Student: The target is an Lrp/AsnC family transcriptional regulator from a Candidatus Bathyarchaeota archaeon, possibly just one domain of it, and the binder is a nanobody.

Target sequence: MLSYVLLKVKPGYDRKVLQELSELTQVKEAETVYGEYDLIVKVDIETLDDLDDFVFNTLRKIAGIEKTTTLLTSEILGEETDVTK

Starting design: QVQLVESGGGLVQPGGSLRLSCAASGSIAEYDRRGWYRQAPGKQRELVAHIGSRGGTNYADSVKGRFTISRDNAKNTVYLQMNSLKPEDTAVYYCNEEAFYVNFETLTLRLIYESWGQGTQVTVSS

Modelled complex:
């Protein structure tokens, strides 16, 4: 399951944060964005529960990350609605 | 291009140990993750362990405390030490490399390619 997480990074921590991201098996891509956030991170995680755990217990514990926002794709939401069968 | 060759599989009794090796030939990316996956008959392939270029490790819950991944950069080889083996560990084990482009000036991380070995059979039975 592919999802995106926006990161706000404390000034001076950009390199350290990217180095930490490069060691996380869940992280597939990262790049800069303009606006309120500094980075968009592409992650590959099997379930929404595991994604939530990853965000709160792994990403948010990296020094220099000030806030995160998780973006889910419309395909993921469509799959969740199919559980009504 | 990198080529990956697994070795060290075999038949072992429950409680036994095996050490898998994954030798890489060719150019290894400066930033990579090397790892082991396994696939039992009728099941999906699952992550067993990963190790990053700076030595960070990640393990599946089912193998924590029993398996240890390590790398020897001088030999371009990754190892999986498997202790306290159980019948549930029976599978074909595949080694893997994910190569990344990293640019600290532009703050970019991208997966360039993923490589797989051909697999080695591990069978745990009495």
């Amino acid at each position: 399951m592919l999802s995106y997480v926006l990161l706000k990074v404390k000034p001076g921590y950009d390199r350290k944060v990217l180095q930490e991201l490069s060691e996380l098996t869940q992280v597939k891509e990262a790049e800069t964005v303009y606006g309120e956030y500094d980075l968009i991170v592409k992650v590959d995680i099997e379930t929404l529960d595991d994604l939530d755990d990853f965000v709160f217990n792994t990403l948010r514990k990296i020094a220099g990350i000030e806030k995160t926002t998780t973006l889910l794709t419309s395909e993921i939401l469509g799959e969740e609605t199919d559980v009504t069968k | 291009q990198v080529q990956l060759v697994e070795s060290g599989g075999g038949l072992v009794q429950p409680g036994g140990s095996l050490r898998l090796s994954c030798a890489a030939s060719g150019s290894i990316a400066e930033y990579d993750r090397r790892g082991w996956y396994r696939q039992a008959p009728g099941k999906q392939r699952e992550l067993v362990a990963h190790i990053g270029s700076r030595g960070g490790t990640n393990y599946a819950d089912s193998v924590k405390g029993r398996f240890t991944i390590s790398r020897d950069n001088a030999k371009n080889t990754v190892y999986l030490q498997m202790n306290s083996l159980k019948p549930e560990d029976t599978a074909v084990y595949y080694c893997n490399e994910e190569a990344f482009y990293v640019n600290f000036e532009t703050l970019t991380l991208r997966l360039i390619y993923e490589s797989w070995g051909q697999g080695t059979q591990v069978t745990v039975s009495s």

Numbering each chain sequentially, without an antibody scheme, how does this design sit?

Tutor: The structures and the shifts in binding all come from a computer model's assessment of predicted interfaces, not from measurement. The nanobody covers a target helix running through D14 to E23, the loop from L24 to V27, and the strand from K28 to T32. Its CDR1 and CDR2 meet the helix end and the loop. CDR3 lays hydrophobic side chains across helix and strand, and its E98 and R110 form salt bridges with the target's K28 and E31.

Student: The first trial is L109R, in CDR3. What does that leucine touch, and how does arginine fare?

Tutor: L109 rests against the target's S22, E29 and A30, and shares a backbone hydrogen bond with A30. The variant is expected to be a far weaker binder, and the model cannot place it reliably. A long, charged side chain probably fits poorly between helix and strand.

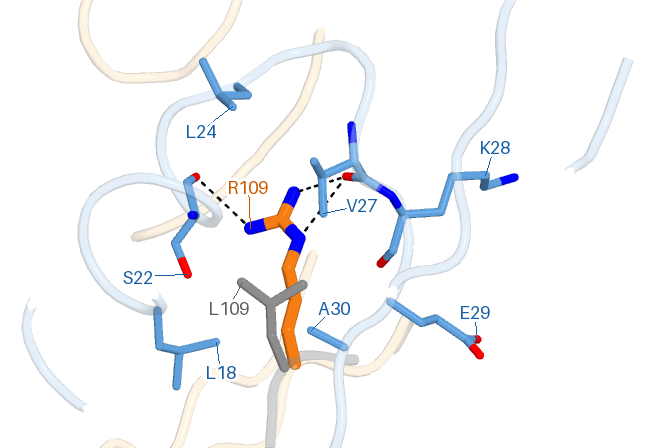
L109R near target L18, S22 and A30, with the old side chain gray, the new one orange and target residues blue. Each close-up shows one of several predicted models, with close polar atoms joined by dashes; the description keeps to bonds found in a majority of the models.

Student: What about L109P, replacing the same leucine?

Tutor: That is predicted to destabilize the complex severely, again with no dependable pose. Proline has no backbone NH and bends strands, so it may disrupt the pairing with A30 as well as losing leucine's reach.

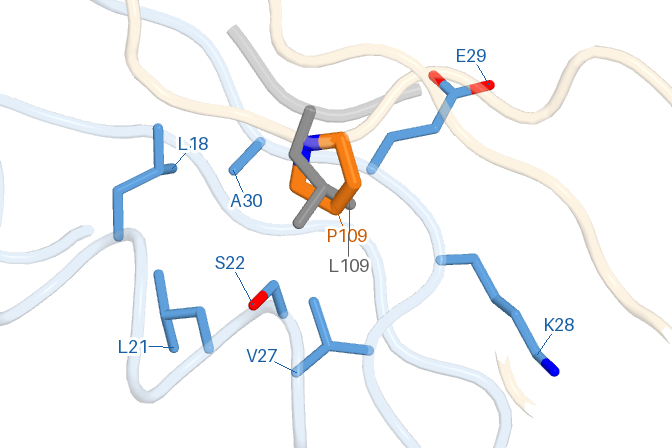
L109P laid onto the earlier design's pose, near target L18, S22 and A30.

Student: And T106G, also in CDR3?

Tutor: T106 only grazes the target's T32. With glycine, the design is expected to be a weaker binder. The new backbone hydrogen-bonds to T32, but the binder's L107 loses its packing there. Extra flexibility may unsettle the loop.

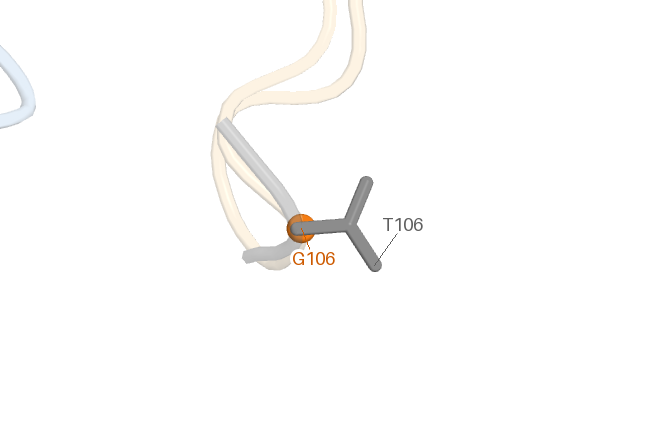
T106G, with no target residue near enough to draw.

Student: What happens with F104S?

Tutor: This CDR3 phenylalanine lies against R15, L18 and Q19 on the target helix. Serine is predicted to destabilize the complex greatly, leaving no trustworthy pose. It is probably too small and polar to cover that surface.

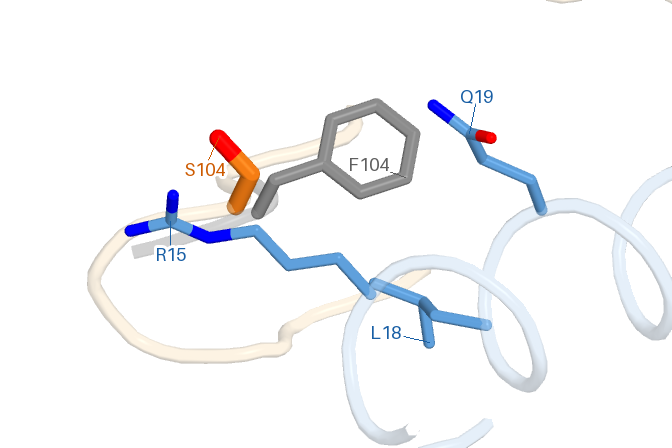
F104S beside target R15, L18 and Q19.

Student: How does N58H do in CDR2?

Tutor: N58 touches the target's T25 and hydrogen-bonds to it. Predicted stability is about the same. Histidine only brushes T25 and Q26, which suggests the original hydrogen bond contributes little. The starting design remains the best design so far.

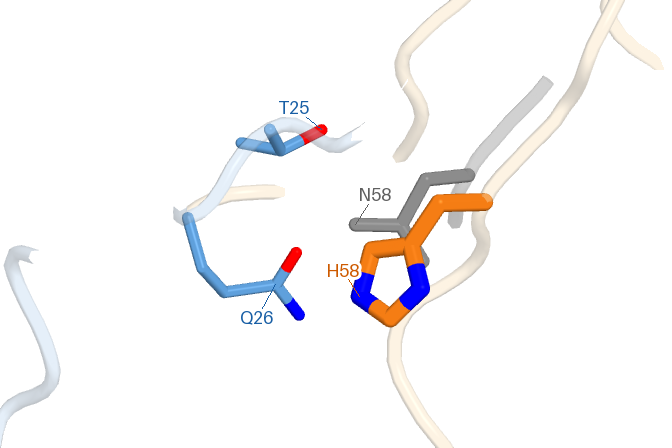
N58H beside target T25 and Q26.

Student: Next is N103Y, in CDR3.

Tutor: N103 has only glancing contact with the target's L18. The change is predicted to destabilize the complex. Tyrosine gets no more contact with L18. Elsewhere the binder's R33 gains packing on S22, E23 and L24, while its S53 loses a hydrogen bond to E23 and its L107 leaves T32. The ring may shift the pose, but the contacts give no clear cause.

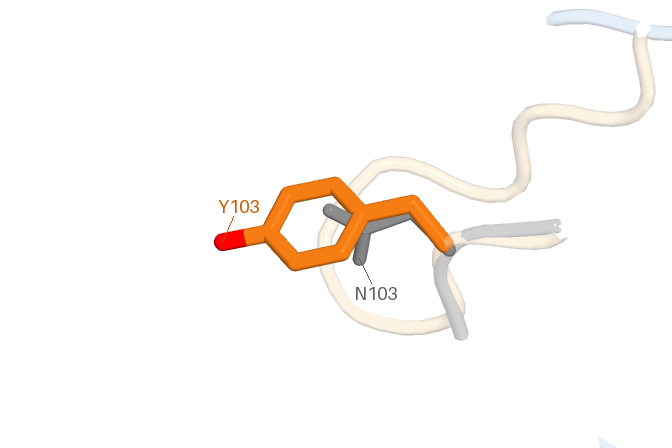
N103Y, with no target residue within drawing distance.

Student: What does F104E do?

Tutor: It replaces the ring lying on the target's R15, L18 and Q19, and the result is expected to be a weaker binder. Glutamate makes hydrogen bonds to Q19 and, through backbone, to R15, but no longer covers L18. Together with serine, this suggests that polar groups cannot replace a broad hydrophobic face here.

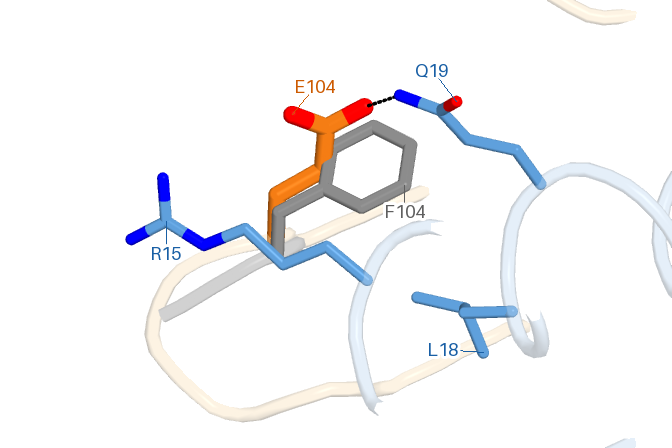
F104E beside target R15, L18 and Q19.

Student: And R54S, in CDR2?

Tutor: R54 leans on the target's Q19 and E23, with a backbone hydrogen bond to E23. The change is predicted to leave stability essentially unaltered. Serine gives up Q19, keeps both contacts with E23 and adds another hydrogen bond to it. The positive charge seems dispensable.

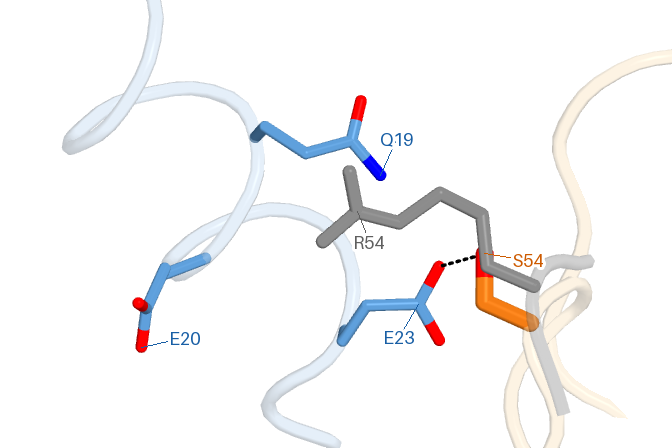
R54S near target Q19, E20 and E23.

Student: What about R33K, in CDR1?

Tutor: R33 hydrogen-bonds to the backbone of the target's S22, L24 and V27 and touches T25, with its charge near the similarly charged K28. Lysine is expected to make a stronger binder, and this becomes the best design so far. K33 keeps the bonds to L24 and V27 and nestles against S22, E23 and L24. A helix end exposes carbonyl oxygens that welcome a positive group, and lysine's compact tip may reach them with less repulsion from K28.

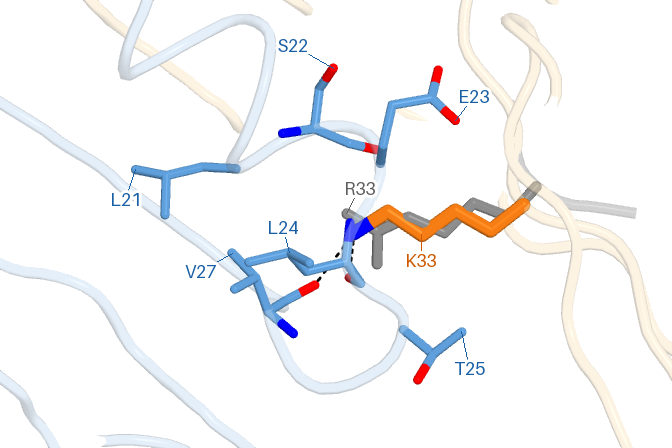
R33K among target S22, E23, L24, T25 and V27.

Student: With K33 in place, what do F100P and L109I do together?

Tutor: F100, in CDR3, lies on the target's K28, while L109 here touches S22 and A30. The pair is expected to bind about as well as before, so neither change is kept. Proline makes no lasting contact. Isoleucine retains the backbone bond to A30 and also reaches L18, L21 and E29. A gain may offset a loss, though this trial cannot separate them.

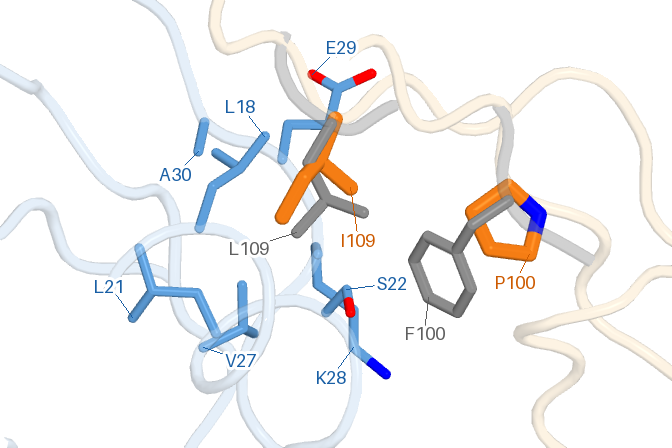
F100P and L109I near target L18, L21, K28 and A30.

Student: And Y31F with F100W?

Tutor: Y31, in CDR1, scarcely meets the target's S22, and F100 rests on K28. Together the changes are predicted to destabilize the complex sharply, and no reliable pose emerges. Tryptophan may be too bulky, or the tyrosine hydroxyl may matter, but neither can be singled out.

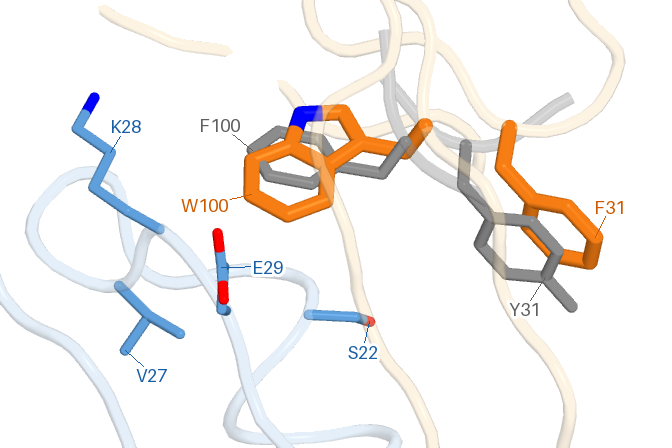
Y31F and F100W near target S22, V27, K28 and E29.

Student: What comes of K33E?

Tutor: K33 touches the target's S22, E23 and L24 and bonds to the backbone of L24 and V27. The glutamate variant is expected to be a much weaker binder. Only the contact with E23 and the bond to L24 remain. A negative charge is probably repelled by the carbonyls that suit lysine and arginine.

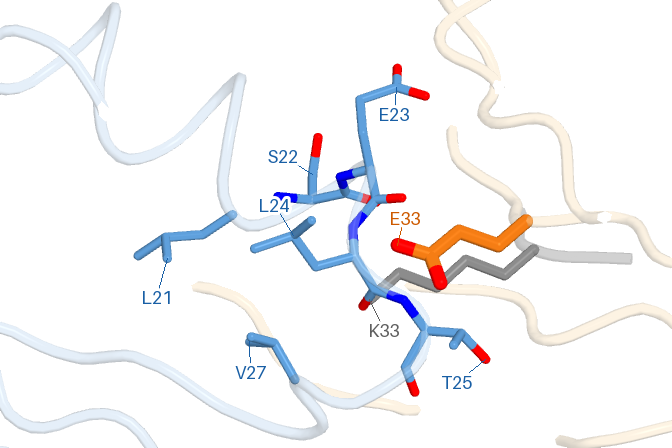
K33E among target S22, E23, L24 and V27.

Student: How about T106S?

Tutor: The threonine just skims the target's T32, and predicted stability hardly moves. Serine skims it too, while the binder's D61 comes near the target's D50, a like charge. Given the glycine result, a small side chain may be enough to steady this loop.

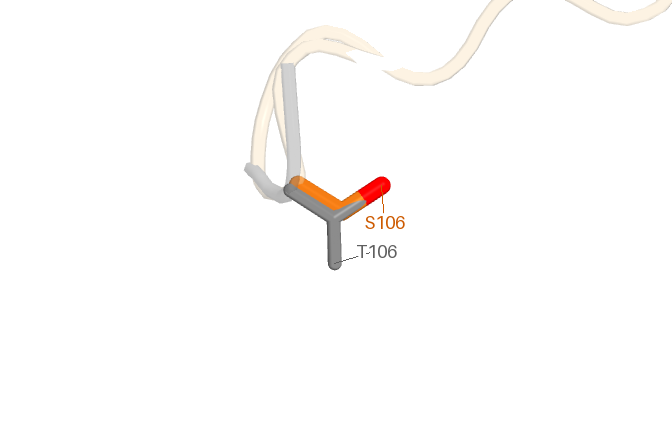
T106S, with no target residue close enough to show.

Student: Then G52S, in CDR2?

Tutor: G52 makes little contact with the target's E23. Serine is predicted to stabilize the complex, so it joins K33 in the best design so far. It sits against E23 and hydrogen-bonds to both its backbone and side chain. The binder's S53 loses a backbone bond to E23, and D61 again approaches the target's D50, but filling the gap beside E23 apparently outweighs both.

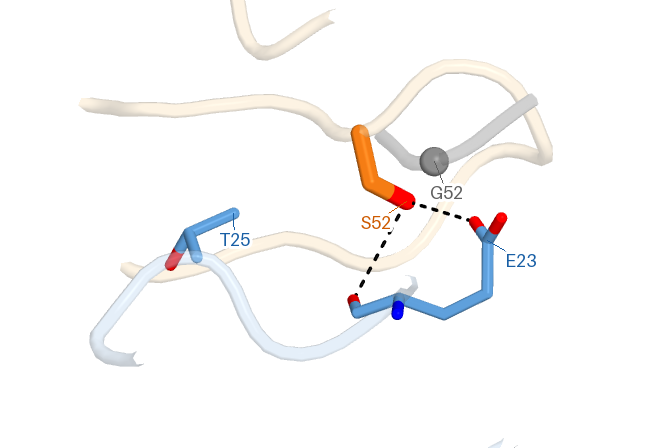
G52S beside target E23 and T25.

Student: What about E98D with T106K?

Tutor: E98 forms the salt bridge with the target's K28, and T106 lightly touches T32. This design is expected to be a weaker binder. Aspartate keeps the bridge, lysine still only brushes T32, and the binder's R54 gains contact with Q19. The contacts don't explain the loss, and either change could be responsible.

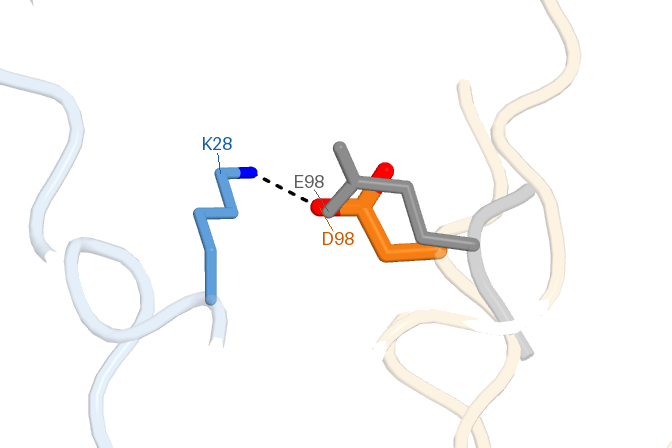
E98D beside target K28.

Student: And L109F with L111R, both in CDR3?

Tutor: L109 lies on the target's S22, E29 and A30, while L111 pairs backbone to backbone with K28. The combination is predicted to destabilize the complex strongly. Phenylalanine keeps its predecessor's contacts and adds V27 and K28, but R111 loses the backbone pairing. The ring may crowd the strand, or arginine may be repelled by K28. Either way, more contacts at one position need not improve the whole interface.

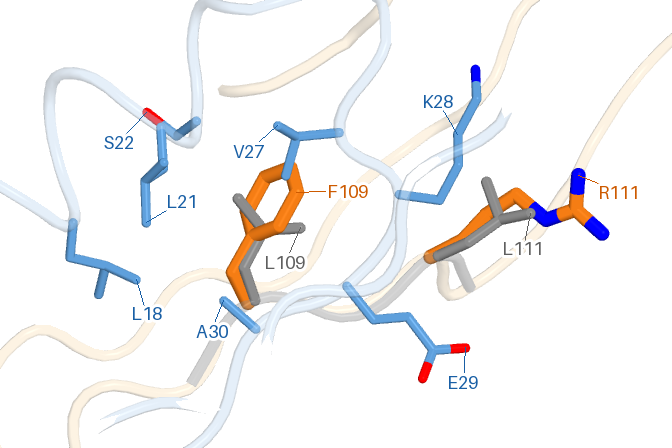
L109F and L111R near target S22, V27, K28, E29 and A30.

Student: How does L109R fare with K33 and S52 present?

Tutor: The leucine still meets the target's S22, E29 and A30. Once more, arginine is expected to give a far weaker binder, with no credible pose. The gains around the helix end apparently cannot make up for a charge here.

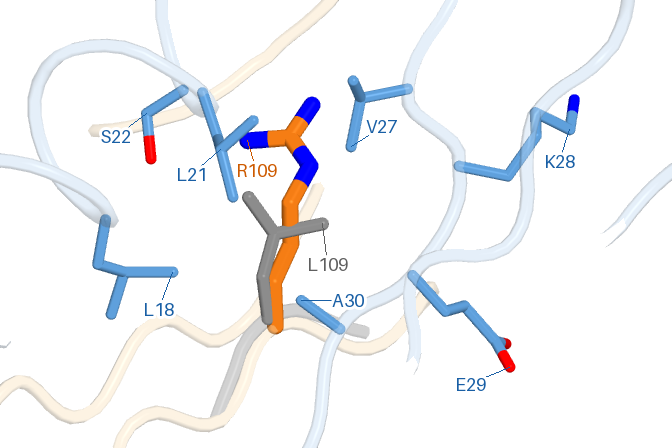
L109R near target L18, L21, S22 and A30.

Student: What does H50L do in CDR2?

Tutor: H50 sits against the target's T25. The change is predicted to be roughly neutral for the complex and isn't kept. Leucine makes the same contact, so either shape seems adequate.

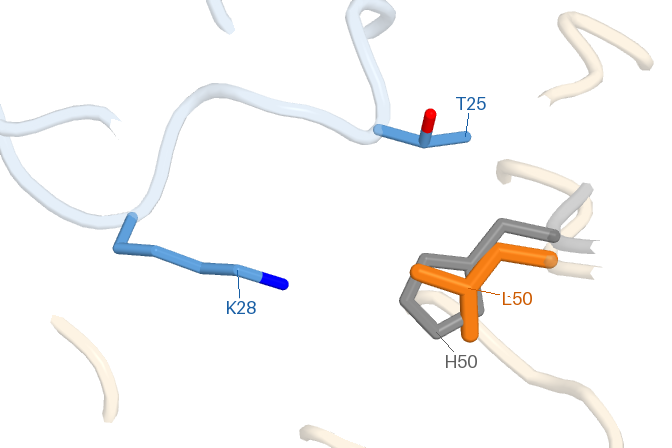
H50L near target T25 and K28.

Student: And S52A with L109I?

Tutor: S52 touches and hydrogen-bonds to the target's E23, and L109 contacts S22, E29 and A30. The pair is predicted to stabilize the complex, and both changes are kept. Alanine still rests on E23. Its hydrogen bonds are gone, as is one from the binder's S53, but the backbones of the binder's G55 and G56 now bond to E23. Isoleucine, whose branched shape suits strands, keeps the A30 pairing and adds L18 and L21. Both plausibly help, though neither is tested alone.

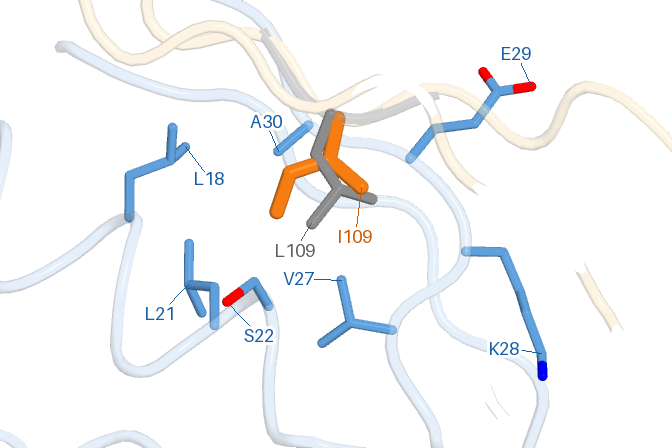
L109I among target L18, L21, S22, E29 and A30.

Student: Which design is best overall?

Tutor: That one, with R33K, G52A and L109I relative to the start. It is expected to be a far stronger binder than the starting design, and its interface is predicted with confidence.

Final design: QVQLVESGGGLVQPGGSLRLSCAASGSIAEYDKRGWYRQAPGKQRELVAHIASRGGTNYADSVKGRFTISRDNAKNTVYLQMNSLKPEDTAVYYCNEEAFYVNFETLTIRLIYESWGQGTQVTVSS

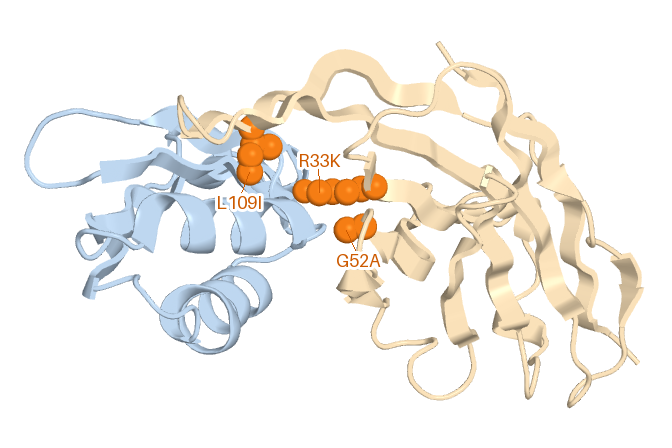
The whole final complex, with the target pale blue, the binder pale orange and side chains that differ from the start as orange spheres.

Student: So what does this target want from a binder?

Tutor: The predictions favor hydrophobic cover from CDR3: phenylalanine at 104 on the target's R15, L18 and Q19, and isoleucine or leucine at 109, between helix and strand and paired with A30's backbone. They favor lysine at 33 for the backbone of L24 and V27, and a small side chain at 52, serine or alanine, with the CDR2 backbone gripping E23. The binder's L107 adds packing, and its E98 and F100 meet K28, though no trial isolates their worth. Positions 50, 54 and 58 tolerate the replacements tried.

They disfavor arginine or proline at 109, serine or glutamate at 104, a negative charge at 33, glycine at 106 and tyrosine at 103. Y31F with F100W, E98D with T106K, and L109F with L111R are disfavored only as pairs.